# A nanobody against a Paenibacillus DUF4157 protein

A tyrosine at the end of a helix is our landmark, with framework and loop residues of the starting nanobody gathered around its ring. It belongs to our target, a DUF4157 domain-containing protein from Paenibacillus, possibly just one domain of it.

The target sequence: MQLREVKRLAEQAGVGLDGVKIKIIRDPEMLDVPFAGWANPNGKEIQLYPNAFINEEQLIKTLAHERTHIFQVRIYGHAADDSMLRLFEDGAYGIEDTFWDYFKKKGN

The starting nanobody: QVQLQESGGGLVQAGGSLRLSCAASGSVSSINTAGWYRQAPGKQREFVAISAGESTNYAGSVKGRFTISRDNAKNTVYLQMNSLEPEDTAVYYCNVIVPDGGYWGQGTQVTVSA

A model of the two together, with the target as the first chain:
């Protein structure tokens, strides 16, 4: 999937990407990794891995998930321990359905 | 766009209690991640409490005395502060992450006298 299409789907889902670089990871050695996305602790980059592109639902949920991490890092800083990291993940998972439901309501 | 307004601060004797409120207004559908920070005069802002999903976490200095909670029907975040100590004196700031972004409040003063 091309970067232009990713940005179009993010817009349709209401995922704001202002000030965030999107990098699509296409390395063959990364085809089997179990994770779909990564938010750079610098608060300015999201990486999308092959598992993000299984279907539109997975892509939109991954975008919403990693965008949440971008705001968590900008507001709370880097998660300093496993307890805070787990809490950030709970928050990011908790927001996924909101963005997917919004995307579906727009006839997608 | 969301605006946050803290309230419930004030002057209290050591050992007392206060409940801080943080009301979110504007385009708010639900509060997903919320937290409290505080800043004492001459010190750096420090973490107090965070709620995300069904998980909570606290700074060690307040664990067992402070409780963060949310009322999503009212778009409001609370910090119940019990057994207050003079070292808890600070400006308390709330923050939230909602579907359209992350936001900070303006702060409310808490002063704990000996």
């Amino acid at each position: 999937m091309q970067l232009r299409e990713v940005k179009r789907l993010a817009e349709q889902a209401g995922v704001g990407l202002d000030g965030v670089k999107i990098k699509i990871i296409r390395d063959p050695e990364m085809l089997d990794v179990p994770f779909a996305g990564w938010a750079n602790p610098n608060g300015k980059e999201i990486q999308l891995y092959p598992n993000a592109f299984i279907n539109e639902e997975q892509l939109i949920k991954t975008l919403a998930h990693e965008r949440t991490h971008i705001f968590q890092v900008r507001i709370y800083g880097h998660a300093a321990d496993d307890s805070m990291l787990r809490l950030f993940e709970d928050g990011a998972y908790g927001i996924e359905d909101t963005f997917w439901d919004y995307f579906k309501k727009k006839g997608n | 766009q969301v605006q946050l307004q803290e309230s419930g601060g004030g002057l209290v004797q050591a050992g007392g209690s206060l409940r801080l409120s943080c009301a979110a207004s504007g385009s708010v559908s639900s509060i997903n991640t919320a937290g409290w920070y505080r800043q004492a005069p001459g010190k750096q802002r420090e973490f107090v409490a965070i709620s995300a999903g069904e998980s909570t976490n606290y700074a060690g200095s307040v664990k067992g005395r402070f409780t963060i909670s949310r009322d999503n029907a009212k778009n409001t975040v609370y910090l119940q502060m019990n057994s207050l100590e003079p070292e808890d004196t600070a400006v308390y700031y709330c923050n939230v992450i909602v579907p359209d972004g992350g936001y900070w409040g303006q702060g409310t003063q808490v002063t704990v006298s000996a």

Every structure and every effect on binding here is a computed prediction, not a measurement. Numbering runs sequentially along each chain, without an antibody scheme, and our landmark is target Y76. All mutations are in the nanobody, and each mutant is compared with the working design, the best so far.

## T to F at position 33

T to F at position 33 may render the binder less potent, the prediction says. T33, in CDR1, rests against target Y76. With phenylalanine there is no reliable placement on the target, perhaps because the ring is too large or the hydroxyl is missed. We keep threonine.

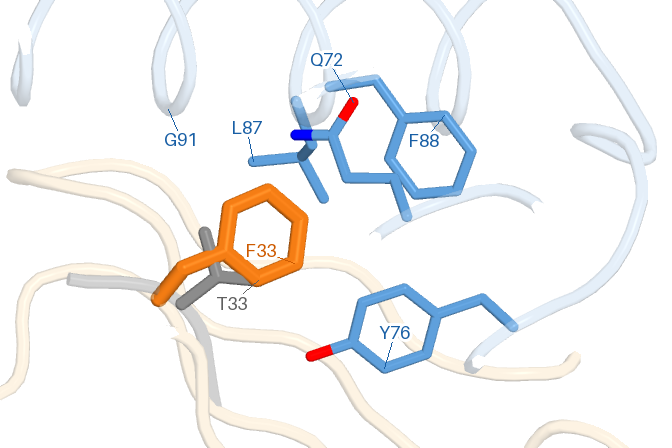
T to F at position 33 near target Q72, Y76 and L87, with the old side chain gray, the new one orange and target residues blue. Throughout, dashed lines are the polar contacts of just the one model drawn; the discussion ignores those that don't recur across predictions.

## P to L at position 99

P to L at position 99 is predicted to be favorable for binding. This CDR3 residue keeps its backbone hydrogen bond to target R67 and its contact with T98 and F99, and now also reaches I95. Leucine probably covers this hydrophobic patch more fully. It joins the working design.

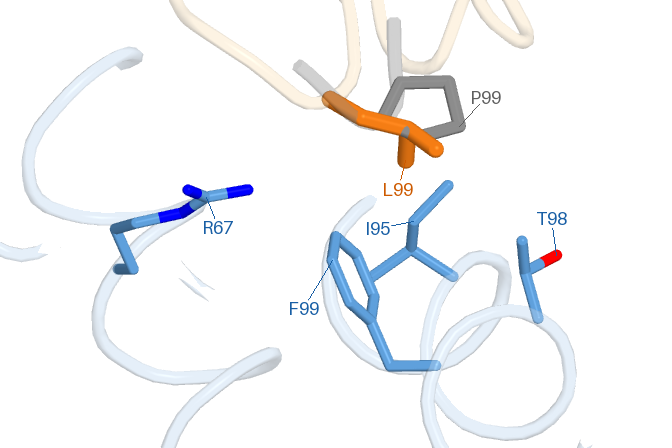
P to L at position 99, with target R67, I95, T98 and F99.

## I to F at position 97

Now consider I to F at position 97: it sharply weakens predicted affinity. I97, in CDR3, nestles against target F71, Q72, I75 and Y76. The mutant cannot be placed with confidence, suggesting a poor fit for a rigid ring. Isoleucine stays.

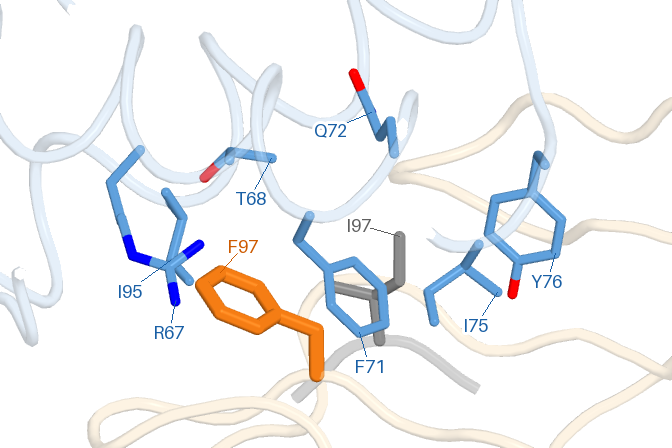
I to F at position 97, with target F71, Q72, I75 and Y76.

## L to D at position 99

With L to D at position 99, computed affinity seems far lower. Target R67 might look like a partner for aspartate, but it bonds to the backbone here, while the side chain faces I95, T98 and F99. No dependable complex emerges, plausibly because burying a charge there is costly. We keep leucine.

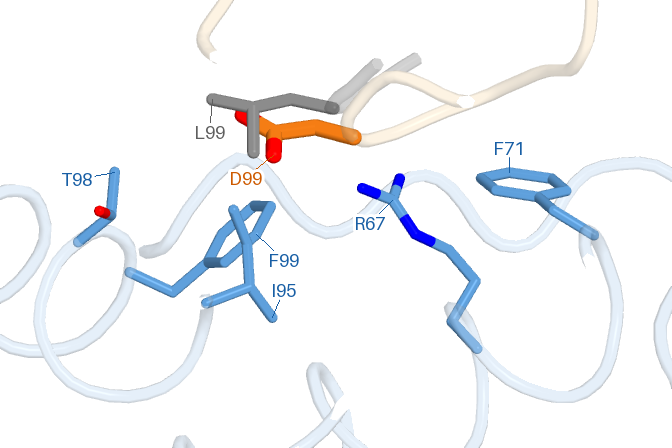
L to D at position 99, overlaid on the earlier pose, with target R67, I95 and F99.

## S to T at position 55, N to K at 57, I to P at 97

These mutations leave us a much weaker predicted binder. In CDR2, S55 hydrogen-bonds to target D90, while N57 only grazes the region around S83. Proline may distort CDR3 where I97 meets target F71 and I75, but the mutant's pose is uncertain and we cannot apportion blame. None is kept.

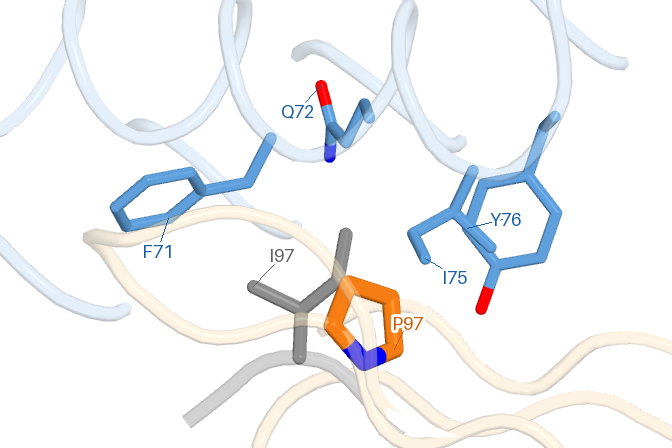
I to P at position 97, overlaid on the earlier pose, with target F71, Q72, I75 and Y76.

## N to Y at position 32, I to T at 50, N to P at 57

This combination may make the binder far less potent, as modelled. N32 hydrogen-bonds to the backbone of target G91, I50 covers target Y76, M84 and L87, and N57 is peripheral. Added bulk, lost hydrophobic surface or a constrained backbone could each explain why no clear pose forms. We discard all three.

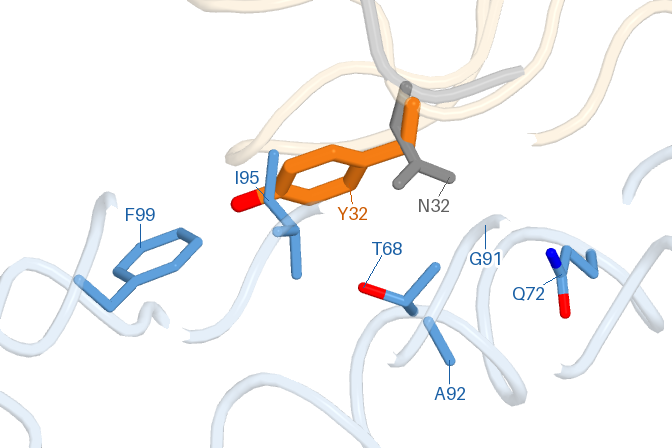
N to Y at position 32, overlaid on the earlier pose, with target G91, A92 and I95.

## S to I at position 55

S to I at position 55 is computed to be strongly unfavorable. Serine touches target L87 and hydrogen-bonds to D90. Isoleucine might suit the former, but it is bulkier and has no hydroxyl for the latter, which may be why no convincing complex appears. Serine stays.

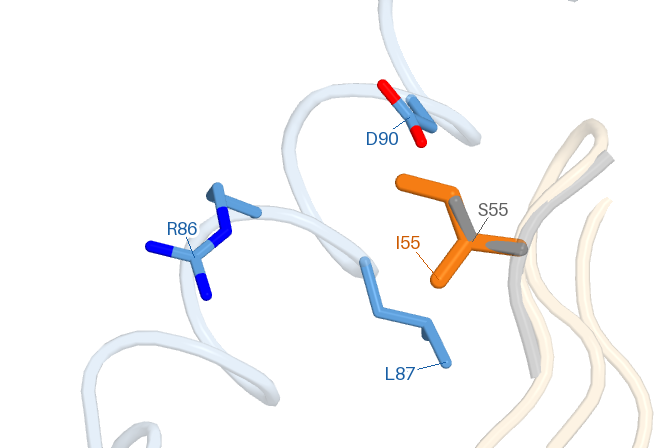
S to I at position 55, overlaid on the earlier pose, with target R86, L87 and D90.

## S to Y at position 55, L to G at 99

Take these two together: they weaken predicted affinity. Tyrosine replaces the small partner of target D90 with a long one, and glycine removes the side chain covering target I95 and F99. Either could account for the unresolved pose, and neither is kept.

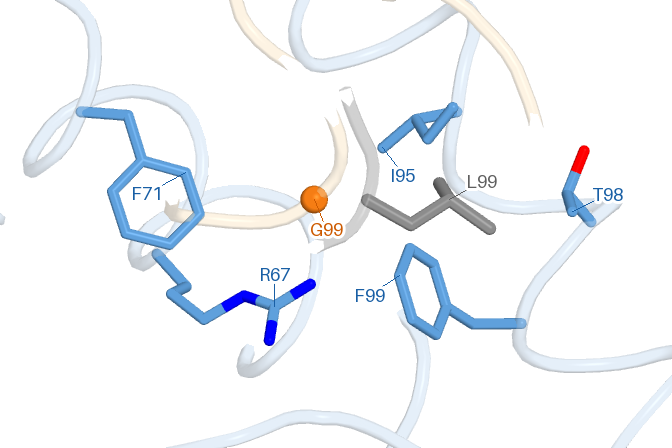
L to G at position 99, overlaid on the earlier pose, with target I95, T98 and F99.

## G to L at position 102

With G to L at position 102, modelled affinity appears higher. This CDR3 glycine scarcely reaches target I75, whereas leucine lies against both F71 and I75, probably covering spare hydrophobic surface. The binder also shifts: G35 and Y37 gain hydrogen bonds around target I75 and Y76, while T33 and N95 lose packing against Y76. We carry leucine forward.

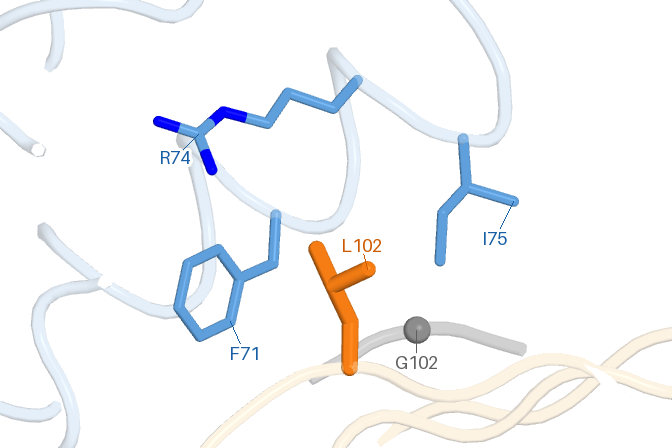
G to L at position 102, with target F71, R74 and I75.

## S to L at position 55, G to R at 101

This pair leaves the nanobody a much weaker binder in the prediction. Leucine cannot make serine's hydrogen bond to target D90, and arginine brings bulk and positive charge near target R67, which glycine only skims. The pose is unreliable, either mutation could be responsible, and we drop both.

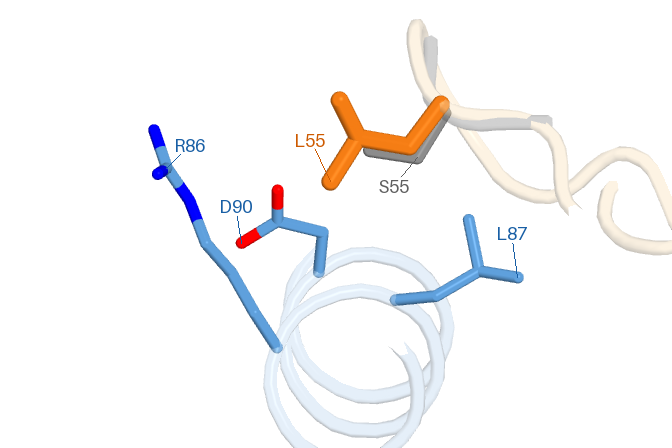
S to L at position 55, with target R86, L87 and D90.

## I to V at position 50, N to Y at 95, G to A at 101

These mutations may render the binder far less potent, by computation. Valine shortens a side chain touching target Y76, M84, L87 and F88. Tyrosine replaces the amide that hydrogen-bonds to target Y76, and alanine restricts a flexible CDR3 position. With no trustworthy pose we cannot separate these effects, and we keep none.

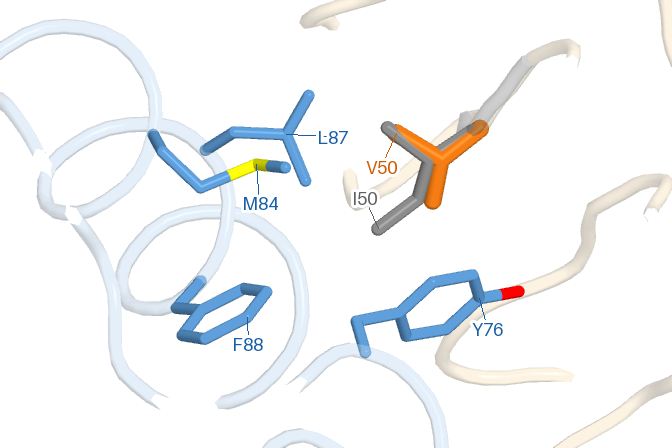
I to V at position 50, overlaid on the earlier pose, with target Y76, M84, L87 and F88.

## T to V at position 33

T to V at position 33 is predicted to be highly unfavorable. In the working design, T33 now hydrogen-bonds to target Q72. Valine has almost the same shape yet yields no secure placement, so the hydroxyl probably matters, consistent with the phenylalanine result. Threonine stays.

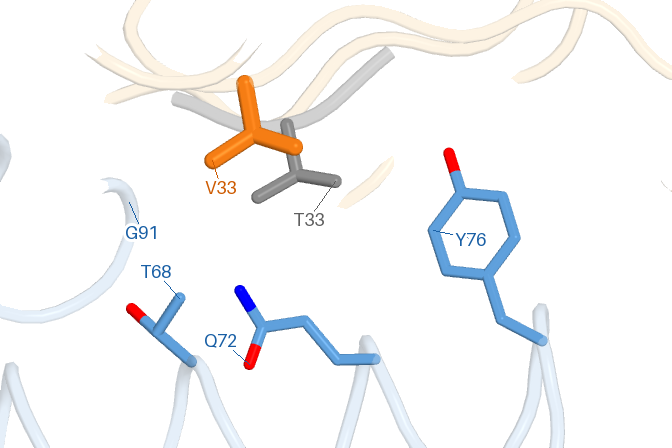
T to V at position 33, with target T68, Q72 and Y76.

## L to M at position 99

Next, L to M at position 99: it leaves predicted affinity about as it is. Methionine keeps the backbone bond to target R67 and leucine's current contacts with target F99 and Y102. Contacts with target G14 and G16 go, while binder N57 gains a hydrogen bond to target S83. Either long hydrophobic side chain apparently serves, and we retain leucine.

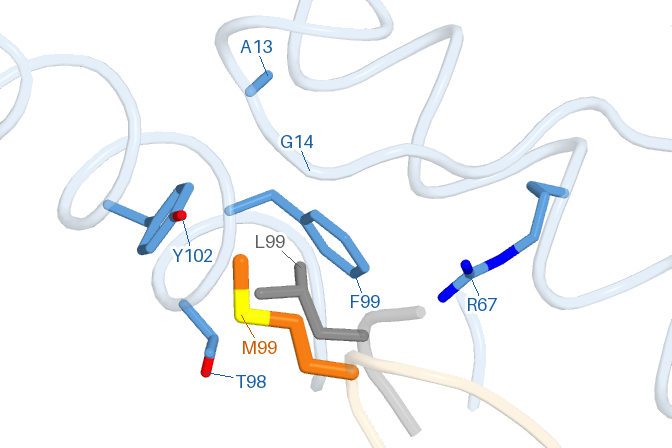
L to M at position 99, with target G14, R67, F99 and Y102.

## S to T at position 55

With S to T at position 55, expected affinity is lower. Threonine still touches target L87 and hydrogen-bonds to D90, so the contacts do not explain the drop. Every larger residue tried here belongs to a poorer mutant, which suggests limited room. We keep serine.

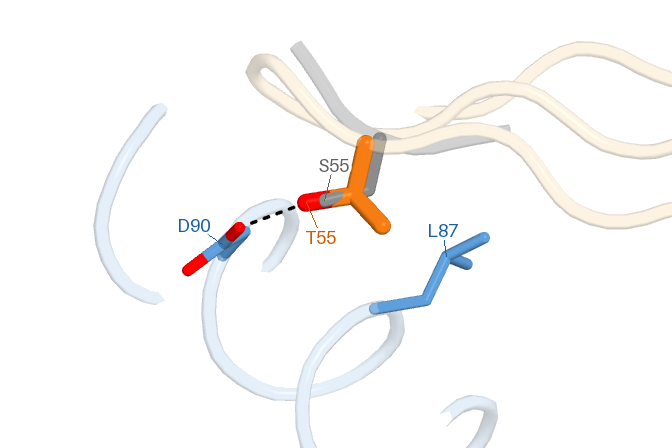
S to T at position 55, with target L87 and D90.

## N to T at position 32

N to T at position 32 leaves a weaker predicted binder. Threonine keeps target I95 and picks up T68, but loses G91 and the hydrogen bond to its backbone. Asparagine's longer reach probably makes that bond possible, and it stays.

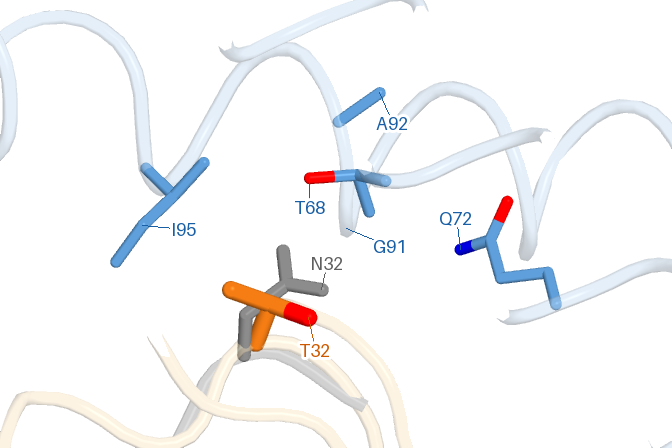
N to T at position 32, with target T68, G91 and I95.

## A to V at position 52, I to M at 97, V to S at 98

This set may make the binder much less potent, according to the modelling. A52 touches target L87, I97 fits against target F71, Q72 and I75, and the backbone of V98 bonds to target R67. The mutant has no well-defined pose. Disturbing CDR3 is a plausible but unproven cause, and all three are dropped.

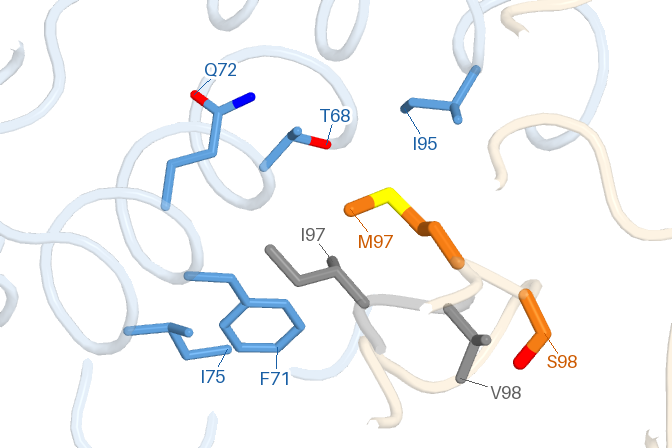
I to M at position 97 and V to S at 98, with target F71, Q72 and I75.

## G to L at position 35, G to R at 101

This pair is computed to be very unfavorable. The backbone of G35 hydrogen-bonds to target Y76, so leucine may crowd that ring, while arginine again approaches target R67. We get no credible complex and cannot say which is responsible. Both glycines stay.

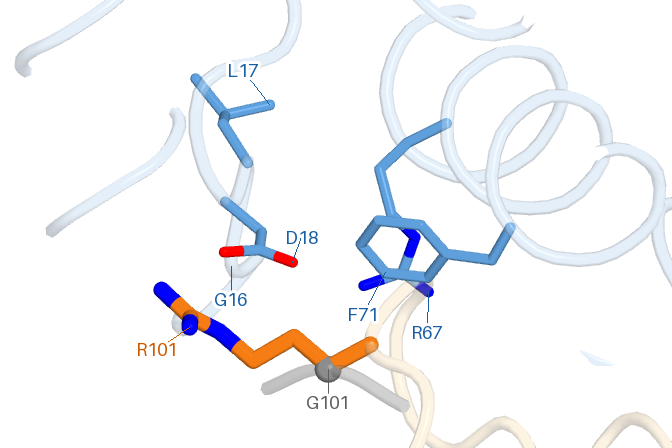
G to R at position 101, overlaid on the earlier pose, with target D18, R67 and F71.

## G to N at position 53, N to K at 57, L to G at 102

Consider these three together: they improve predicted affinity. Both CDR2 positions previously only brushed the target. Now N53 hydrogen-bonds to target D90 and touches G94, while K57 forms a salt bridge with target D81 and a hydrogen bond to S83.

Glycine at 102 gives up most contact with target F71 and I75, and the bonds gained with leucine there disappear. The new polar contacts may outweigh that loss, though no mutation is isolated. All three enter the working design.

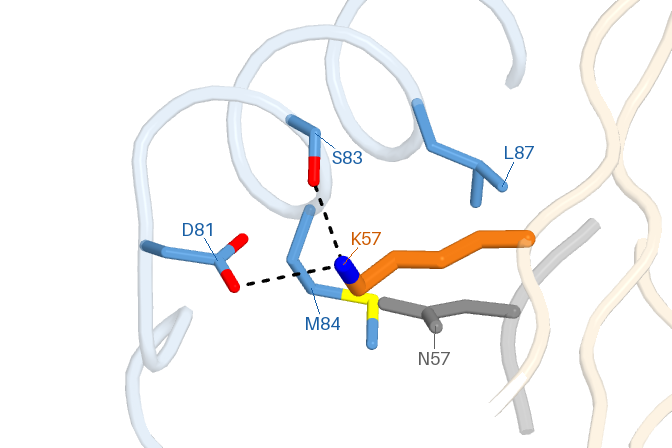
N to K at position 57, with target D81, S83, M84 and L87.

## A to V at position 52, G to Y at 102

With this pair, modelled affinity seems higher. Valine keeps alanine's contact with target L87 and adds D90. Tyrosine spreads over target F71, R74 and I75, where glycine offers almost nothing. Binder Y37 regains its bond to the backbone of target I75, while N53 loses its bonds to target D90. Fuller packing probably helps, though the credit cannot be divided. We keep both.

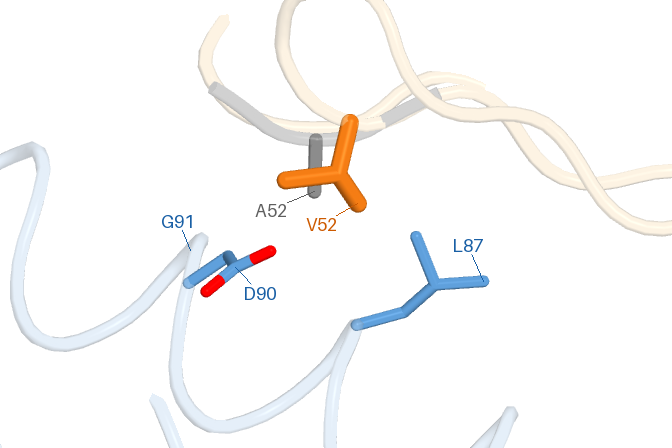
A to V at position 52, with target L87, D90 and G91.

## What this target wants

That mutant is the best overall, with a confidently modelled interface and far better predicted binding than the start. It carries new residues V52, N53, K57, L99 and Y102.

Its sequence: QVQLQESGGGLVQAGGSLRLSCAASGSVSSINTAGWYRQAPGKQREFVAISVNESTKYAGSVKGRFTISRDNAKNTVYLQMNSLEPEDTAVYYCNVIVLDGYYWGQGTQVTVSA

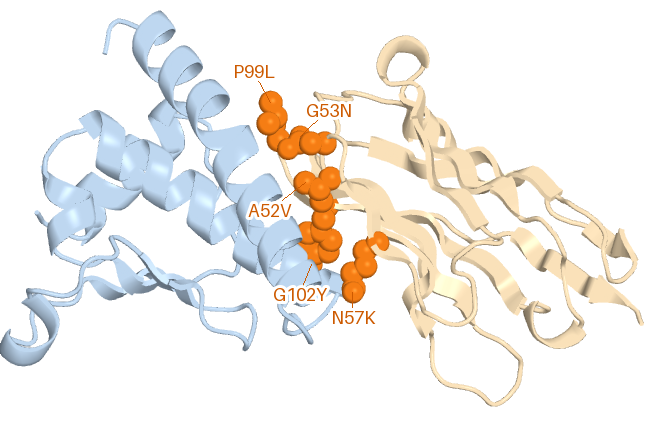
The final complex, with the target pale blue, the binder pale orange and side chains that differ from the start as orange spheres.

The predictions favor hydrophobic cover of the target's helices. Binder Y37, F47 and I50 surround target Y76, while I97 and W104 meet target I75. Position 99 wants leucine or methionine near target F99. A large side chain at 102 appears useful against target F71 and I75, with direct evidence for leucine and shared evidence for tyrosine.

They also favor precisely sized polar residues: N32 for the backbone of target G91, threonine at 33, and serine at 55 near target D90. Binder N95 bonding to target Y76, K57 pairing with target D81 and V52 against target L87 belong to the best design, but none is tested alone.

What they discourage is a negative charge at 99, a ring at 97, losing the hydroxyl at 33, shortening 32 or enlarging 55.